# Substitutions in a minibinder against elongation factor Ts

The target was elongation factor Ts from the Parcubacteria group.

Target sequence: MNDLANIKLLREKTGASMIEVKKALADAKGDIDEAGKLLRARGQEVVDKKQNRTTQEGIIGVYLHANSKIAGIIELKCETDFVARNEEFKRLAHDLAMHIVASDPKYLAPEDMPKEILDEERRLVAQQFADSGKPQNIVDKIIEGKLNTLAKEVCLLTQPFVKEPDKTVQELINEAIAKFGEKITVGKFSRFSV

Starting binder sequence: MRLARLFERALERAAARYPDFAPELLRVVRRARSPRDVRRSLSRLARKYSKASGADSDEFFDFALSFYFAYRKLRRRRRRR

Computed backbone of the complex, before any changes:
Amino acid sequence: MNDLANIKLLREKTGASMIEVKKALADAKGDIDEAGKLLRARGQEVVDKKQNRTTQEGIIGVYLHANSKIAGIIELKCETDFVARNEEFKRLAHDLAMHIVASDPKYLAPEDMPKEILDEERRLVAQQFADSGKPQNIVDKIIEGKLNTLAKEVCLLTQPFVKEPDKTVQELINEAIAKFGEKITVGKFSRFSV
Amino acid sequence: MRLARLFERALERAAARYPDFAPELLRVVRRARSPRDVRRSLSRLARKYSKASGADSDEFFDFALSFYFAYRKLRRRRRRR
């Protein structure tokens, strides 16, 4: 039961063959994250190939707040014009534009955060605990926790989605990828205010 | 009292269309401990009302956002004092 569910999940995530997924799960003793790493290392992950696919199609999502003083704009990209014209895809782009207005993301993802911002947060947290008597490995874990919290505040993909705060924007996009069967990415986005 | 005056326009629009929704917007702001908590709670409230209406409409989220922006403007003024 768990093996079948893990096999299906890993195939969906990686695009690897049934034989490759079963072998990787066995080698990882059922650990799905470790199996995924094995598939990647073995060159068996089609997700890398899907992630290398160009998202040449897409739409612009726009939301102008009722006060006419704040707007969000997003490039929501996909592989085919068929998905780009789909009404649910258009709604997703609109909802993400509304999310941008509500949540004011500065970066797309945590890896896009400037090193300077991360280093300053590390410095401030380390300074806060300089005289605490805590071991350095504990302070390092506190720092990592604070950095994760910062990312959830300023990165679009890790923010709680405005219309469903119990899921992240990344989770919302992953649901759309599964639904449409195409790679979906966020291109440029902007928030304007006066 | 003063809070209600600052939100006056948004409250009047919400109360005119959705009399039950407007008092709940105020309640969220009064009970909240942080701007992030306010935004999240307002989003949940808007989602609840949007689902109950059965319409695919942004209207409840738009009211909630108007309320949130008014709240943030109030907090910025207080912090500058």

Nothing was measured in the lab: all structures and outcomes here are computational predictions.

## Step 1: F60V

Our calculations indicated that F60V favored complex formation. Neither side chain at this helix 4 position made steady contact with the target, so any benefit was probably indirect. Nearby, binder S57 gained a hydrogen bond to target K163 and binder D62 settled against target A66, while binder D58 lost its packing on target M98. This variant became the parent sequence.

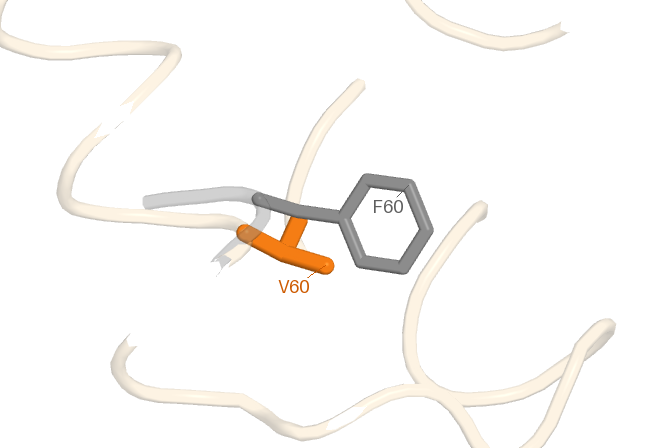
F60V, with no target residue near enough to draw; close-ups show the old side chain in gray, the new in orange and target residues in blue. Throughout, dashed lines are the polar contacts of just the one model drawn; the discussion ignores those that don't recur across predictions.

## Step 2: F69E

Benchmarked against the parent sequence, F69E ranked lower for predicted binding. The phenylalanine, in helix 4, had rested on target H65, I70 and V101, whereas glutamate only grazed target I70 and R191. A charged group is a poor cover for a largely nonpolar patch, which probably explains the decline. F69 was retained.

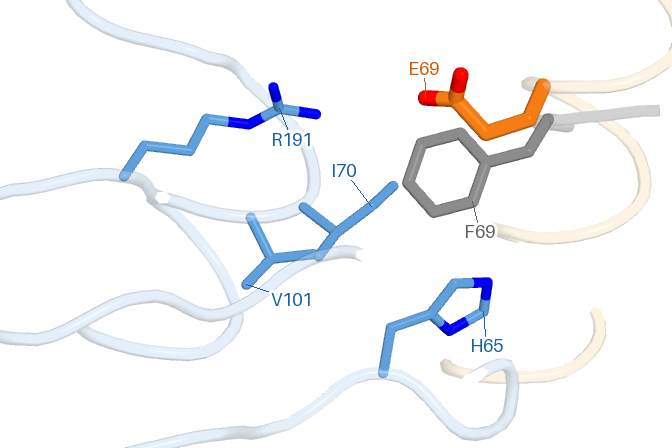
F69E with target H65, I70, V101 and R191.

## Step 3: F61N

Turning to F61N, the prediction was that it hurt binding. In helix 4, F61 had lain against target M98, V162 and K163; the smaller, polar asparagine reached only M98. Hydrogen bonds from binder S57 to target K163 and from binder D58 to target H94 also disappeared. The ring may therefore have both buried surface and steadied its neighbors, and it stayed.

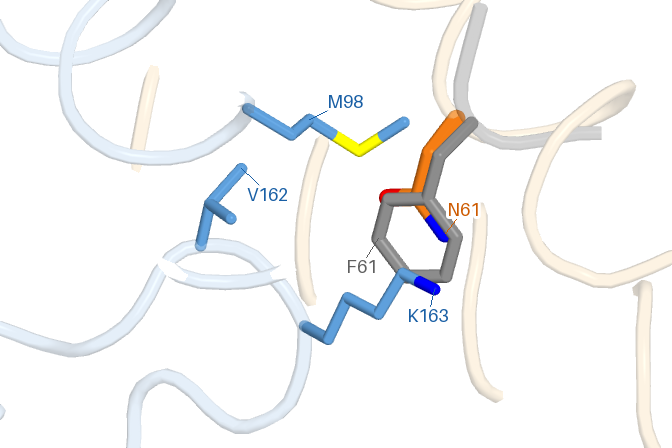
F61N with target M98, V162 and K163.

## Step 4: R13L

The complex bearing R13L was predicted to be looser than that of the parent sequence. The arginine, in helix 1, had merely brushed target A66, and leucine made no steady contact. These contacts do not explain the decline. The substitution was dropped.

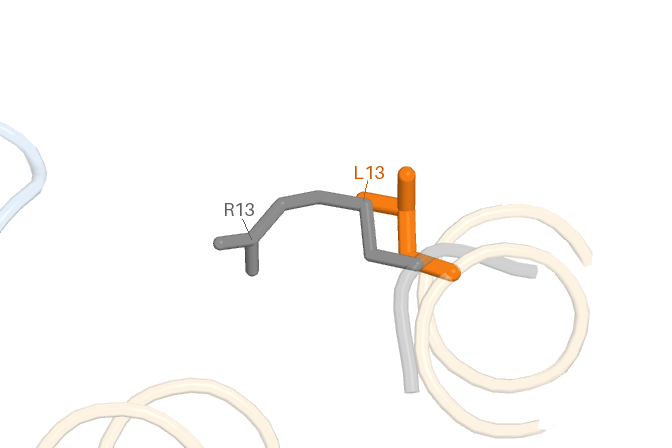
R13L, with the old binder laid onto the new pose and no target residue near enough to draw.

## Step 5: L11Y and L65I

Introducing L11Y and L65I gave an improvement in predicted binding. Position 11, in helix 1, had no steady target contact before or after. In helix 4, the leucine had touched target Y63 and A102, while isoleucine sat against target H65, M98 and A102. Binder D58 also regained its packing on M98.

Isoleucine branches closer to the backbone than leucine and may have fitted this surface better, but neither substitution was tried alone. Both entered the parent sequence.

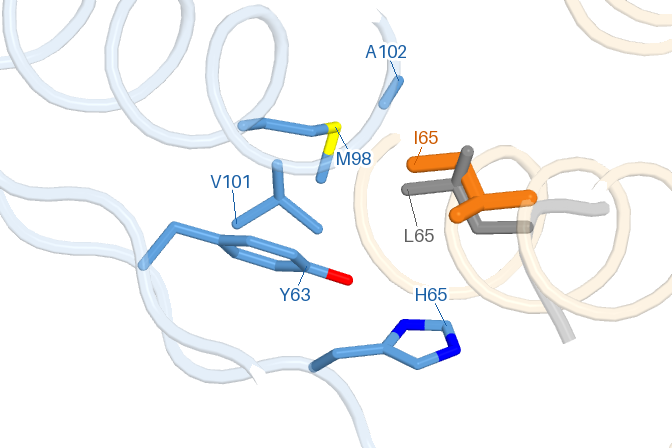
L65I with target Y63, H65, M98, V101 and A102.

## Step 6: F61R and I65M

F61R with I65M was flagged for a large predicted loss of affinity. Binder F61 had contacted target M98 and K163, and binder I65 target H65, M98 and A102. The variant could not be placed reliably on the target, so its contacts were unknown. Arginine brought positive charge near K163 and methionine replaced a compact side chain with a flexible one; either could have contributed. Neither was kept.

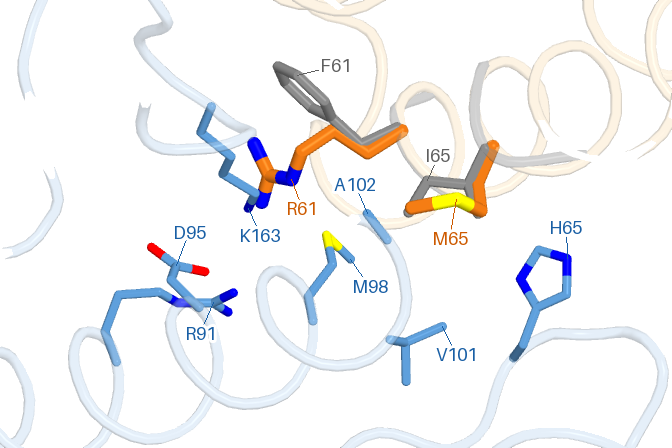
F61R and I65M laid onto the earlier design's pose, with target residues including H65, M98, A102 and K163.

## Step 7: R47W and F61Y

Our calculations indicated that R47W with F61Y strongly disfavored complex formation. R47, in helix 3, had lain against target E164 and formed a salt bridge with it, whereas tryptophan only skimmed target K163. Tyrosine at 61 preserved the packing on target M98 and K163 and added a hydrogen bond to the K163 backbone.

The lost charge pair was the more obvious suspect, although a cost from the tyrosine hydroxyl could not be excluded. An extra hydrogen bond does not guarantee a better design, and the pair was discarded.

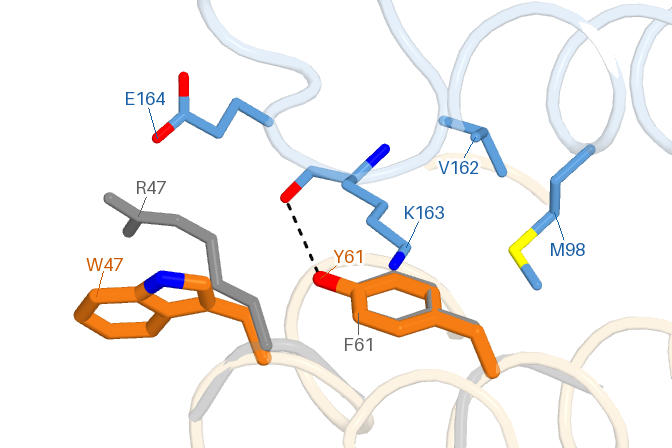
R47W and F61Y with target M98, V162, K163 and E164.

## Step 8: D58F

Against the parent sequence, D58F ranked far lower for predicted binding. The aspartate, in helix 4, had formed salt bridges with target R91 and K163, hydrogen-bonded to target H94, and packed against H94 and M98. Phenylalanine kept only the packing. Pairing with two positive side chains evidently mattered more than escaping the like charge of nearby target D95. D58 stayed.

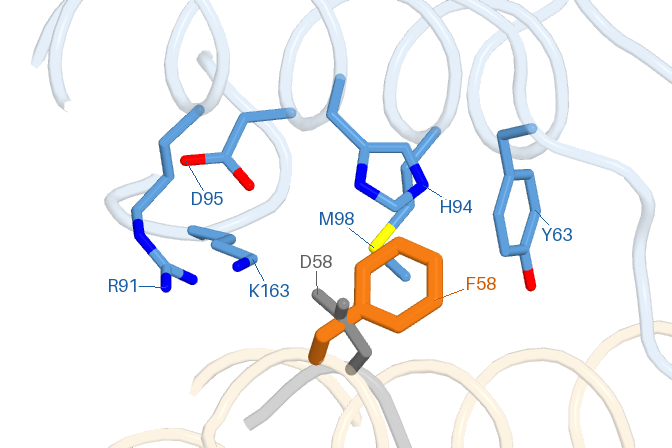
D58F with target R91, H94, D95, M98 and K163.

## Step 9: S43G

As for S43G, it left predicted binding about the same. The serine, in helix 3, had hydrogen-bonded to the backbone of target V162 and rested on target P165. Glycine scarcely reached either, suggesting that those contacts contributed little. The parent sequence was unchanged.

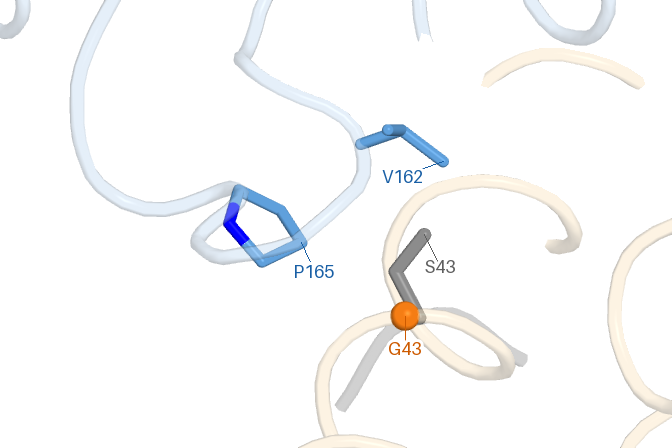
S43G with target V162 and P165.

## Step 10: S43I and D58T

The complex bearing S43I and D58T was predicted to be far looser than that of the parent sequence. No trustworthy binding arrangement emerged. Isoleucine lacks the hydroxyl that bonded to target V162, and threonine lacks the charge that paired with target R91 and K163. Steps 8 and 9 pointed toward D58T as the likelier cause, though the branched isoleucine might also have interfered. Both were dropped.

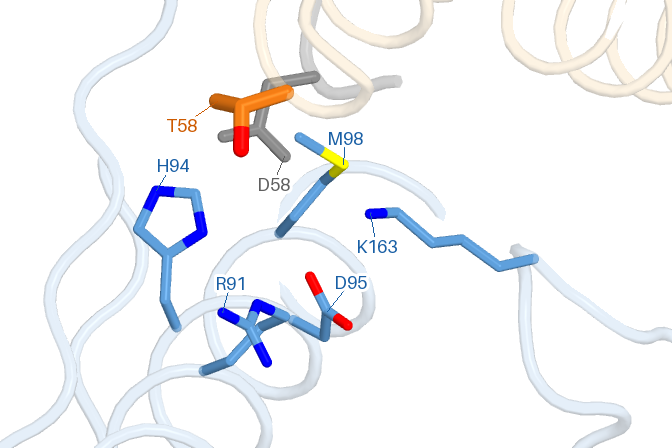
D58T with target R91, H94, D95, M98 and K163.

## Step 11: R40Y

Introducing R40Y produced no clear shift in predicted binding. The arginine, in helix 3, had touched target P165 and hydrogen-bonded to its backbone. Tyrosine instead lay against target P160 and P165. Aromatic rings pack well on proline, so the new contact may have offset the lost bond. R40 was retained.

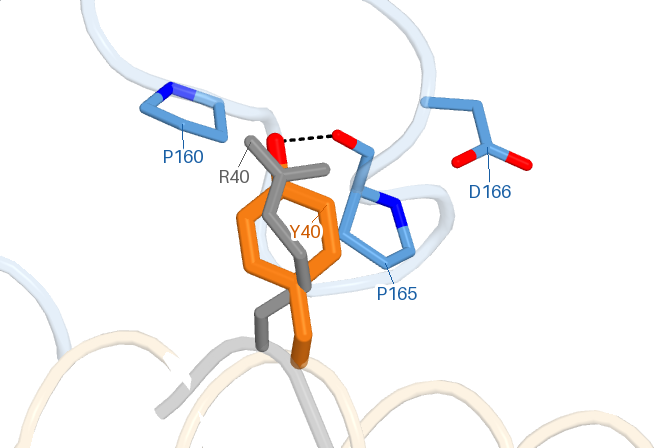
R40Y with target P160, P165 and D166.

## Step 12: F61D and S66N

F61D with S66N drew a flag for a large predicted drop in affinity, and the complex was too uncertain to read contacts from. Aspartate put a small, charged group where the ring had covered target M98 and K163, while asparagine replaced a helix 4 serine that had hydrogen-bonded to target H65. The result was consistent with step 3, but the share due to S66N was unknown. Neither was carried forward.

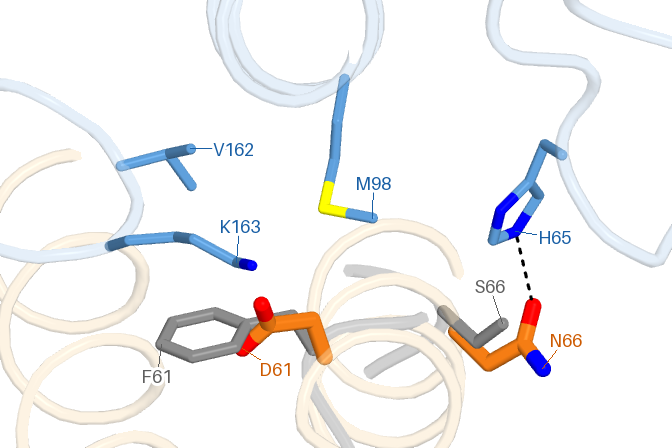
F61D and S66N with target H65, M98, V162 and K163.

## Step 13: S57L

Our calculations indicated that S57L disfavored complex formation. Leucine could not make the serine's hydrogen bond from helix 4 to target K163, and hardly touched that residue. In helix 3, binder R44 and R47 also lost their salt bridges to target D166 and E164, respectively. The larger side chain may have disturbed how the binder met this whole target loop. S57 stayed.

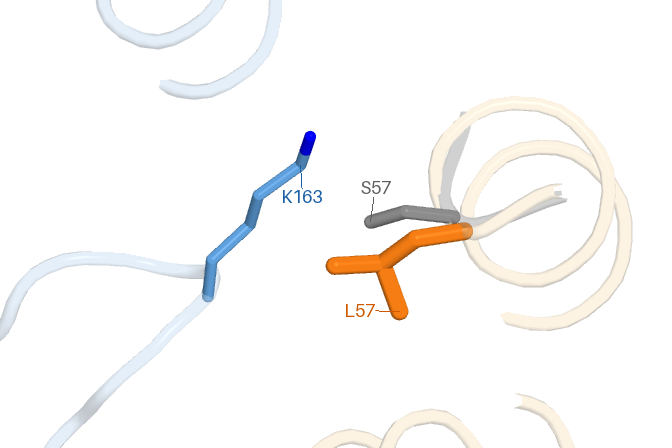
S57L with target K163.

## Step 14: R47N and F69Q

Compared with the parent sequence, R47N with F69Q ranked lower for predicted binding. Asparagine gave up the salt bridge and packing with target E164 and only grazed target K163. Glutamine kept contact with target I70 but lost H65 and V101. Binder R72 gained a salt bridge to target D104, though it also approached the like-charged target R191. Either substitution could have caused the decline, and both were discarded.

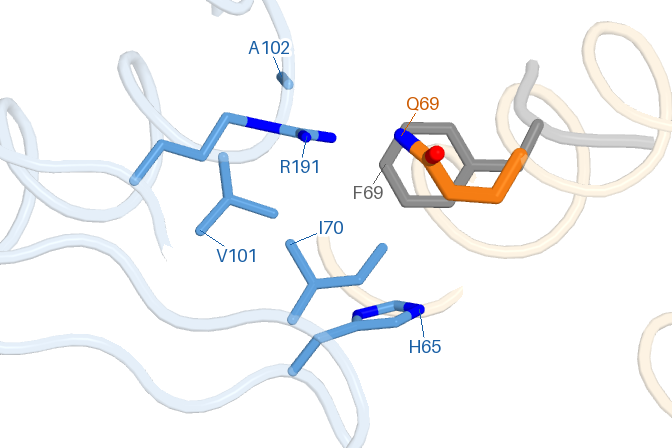
F69Q with target H65, I70, V101, A102 and R191.

## Step 15: R44H

Turning to R44H, the prediction was little change in binding. Histidine, in helix 3, preserved the arginine's contact with target P165 but lost its salt bridge to target D166. Meanwhile, binder R36 gained one with target E153. The D166 pairing was either dispensable or compensated for, and R44 was retained.

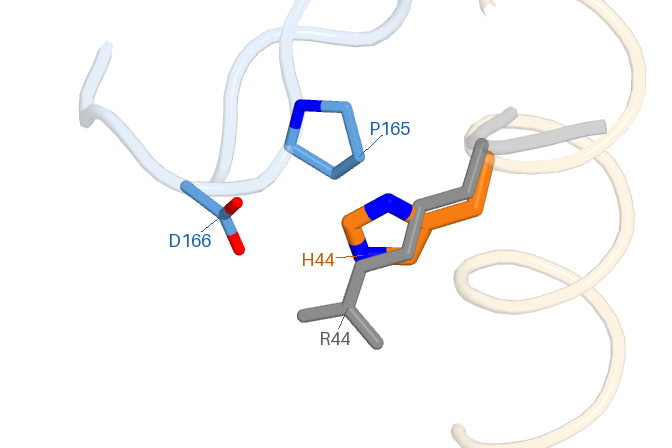
R44H with target P165 and D166.

## Step 16: S43Y

The complex bearing S43Y was predicted to be about as tight as that of the parent sequence. Tyrosine packed against target V162, giving up the serine's backbone hydrogen bond and its contact with target P165. Since glycine had also been tolerated, this position appeared to accept very different sizes. The substitution was not adopted.

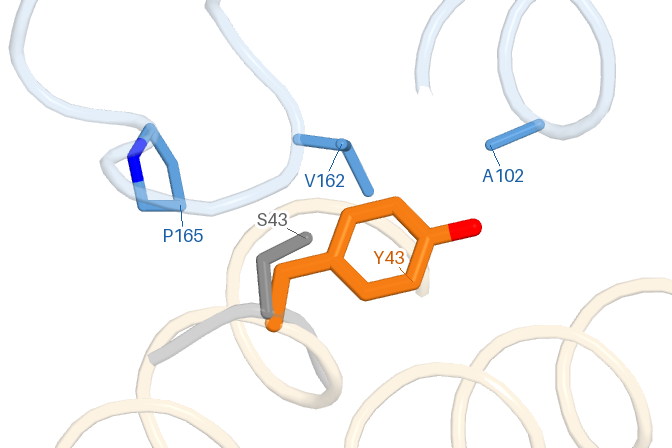
S43Y with target A102, V162 and P165.

## Step 17: R39L and D62E

Introducing R39L and D62E yielded an improvement in predicted binding. In helix 3, the arginine had only brushed target S103, and leucine lightly touched target A102, S103 and V162. In helix 4, the aspartate had hydrogen-bonded to target Y63, H65 and the A66 backbone and packed on A66. The longer glutamate packed against H65 and A66 without those bonds. Binder D58 also lost its packing on target H94.

The contacts did not readily explain the gain, and neither substitution could be credited alone. Both were carried forward.

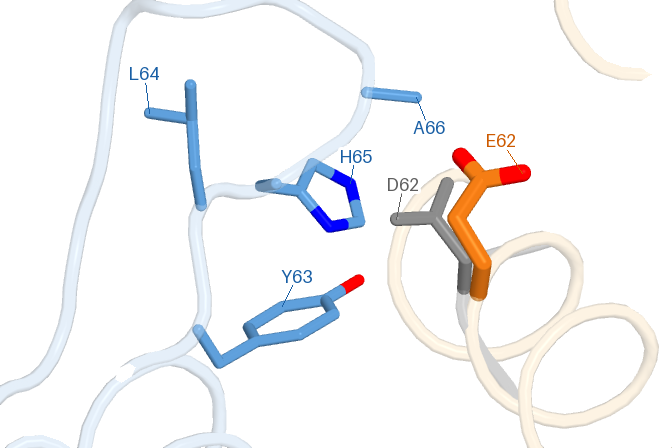
D62E with target Y63, L64, H65 and A66.

## The resulting design

The best design carried L11Y, R39L, F60V, D62E and L65I. It ranked far above the starting binder for predicted binding, and its interface was modelled with confidence.

Final binder sequence: MRLARLFERAYERAAARYPDFAPELLRVVRRARSPRDVLRSLSRLARKYSKASGADSDEVFEFAISFYFAYRKLRRRRRRR

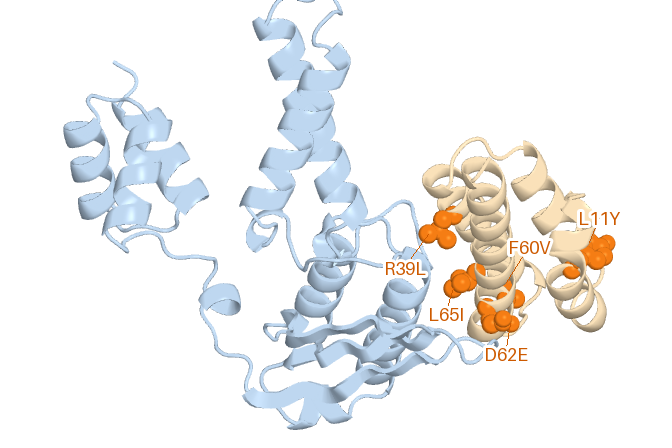
The whole final complex, with the target in pale blue, the binder in pale orange and side chains that differ from the start as orange spheres.

## What this target wants from a binder

The predictions favor an interface carried mainly by binder helix 4. It needs a negative side chain at 58, between target R91 and K163, and a small hydrogen-bonding one at 57, also facing K163. They favor phenylalanine at 61, against target M98 and K163, and at 69, over target H65, I70 and V101. Binder I65 and E62 fit the surface around target H65, though each arrived with a second substitution, and binder S66 adds a hydrogen bond there. Valine is preferred to phenylalanine at 60, despite making no steady contact.

In helix 3, the predictions favor keeping R47 paired with target E164, although it was only replaced in double substitutions. Positions 40, 43 and 44 appear more forgiving.

The changes to avoid, on these predictions, are removing the charge at 58, placing polar or charged residues at 61 or 69, and putting leucine at 57 or 13.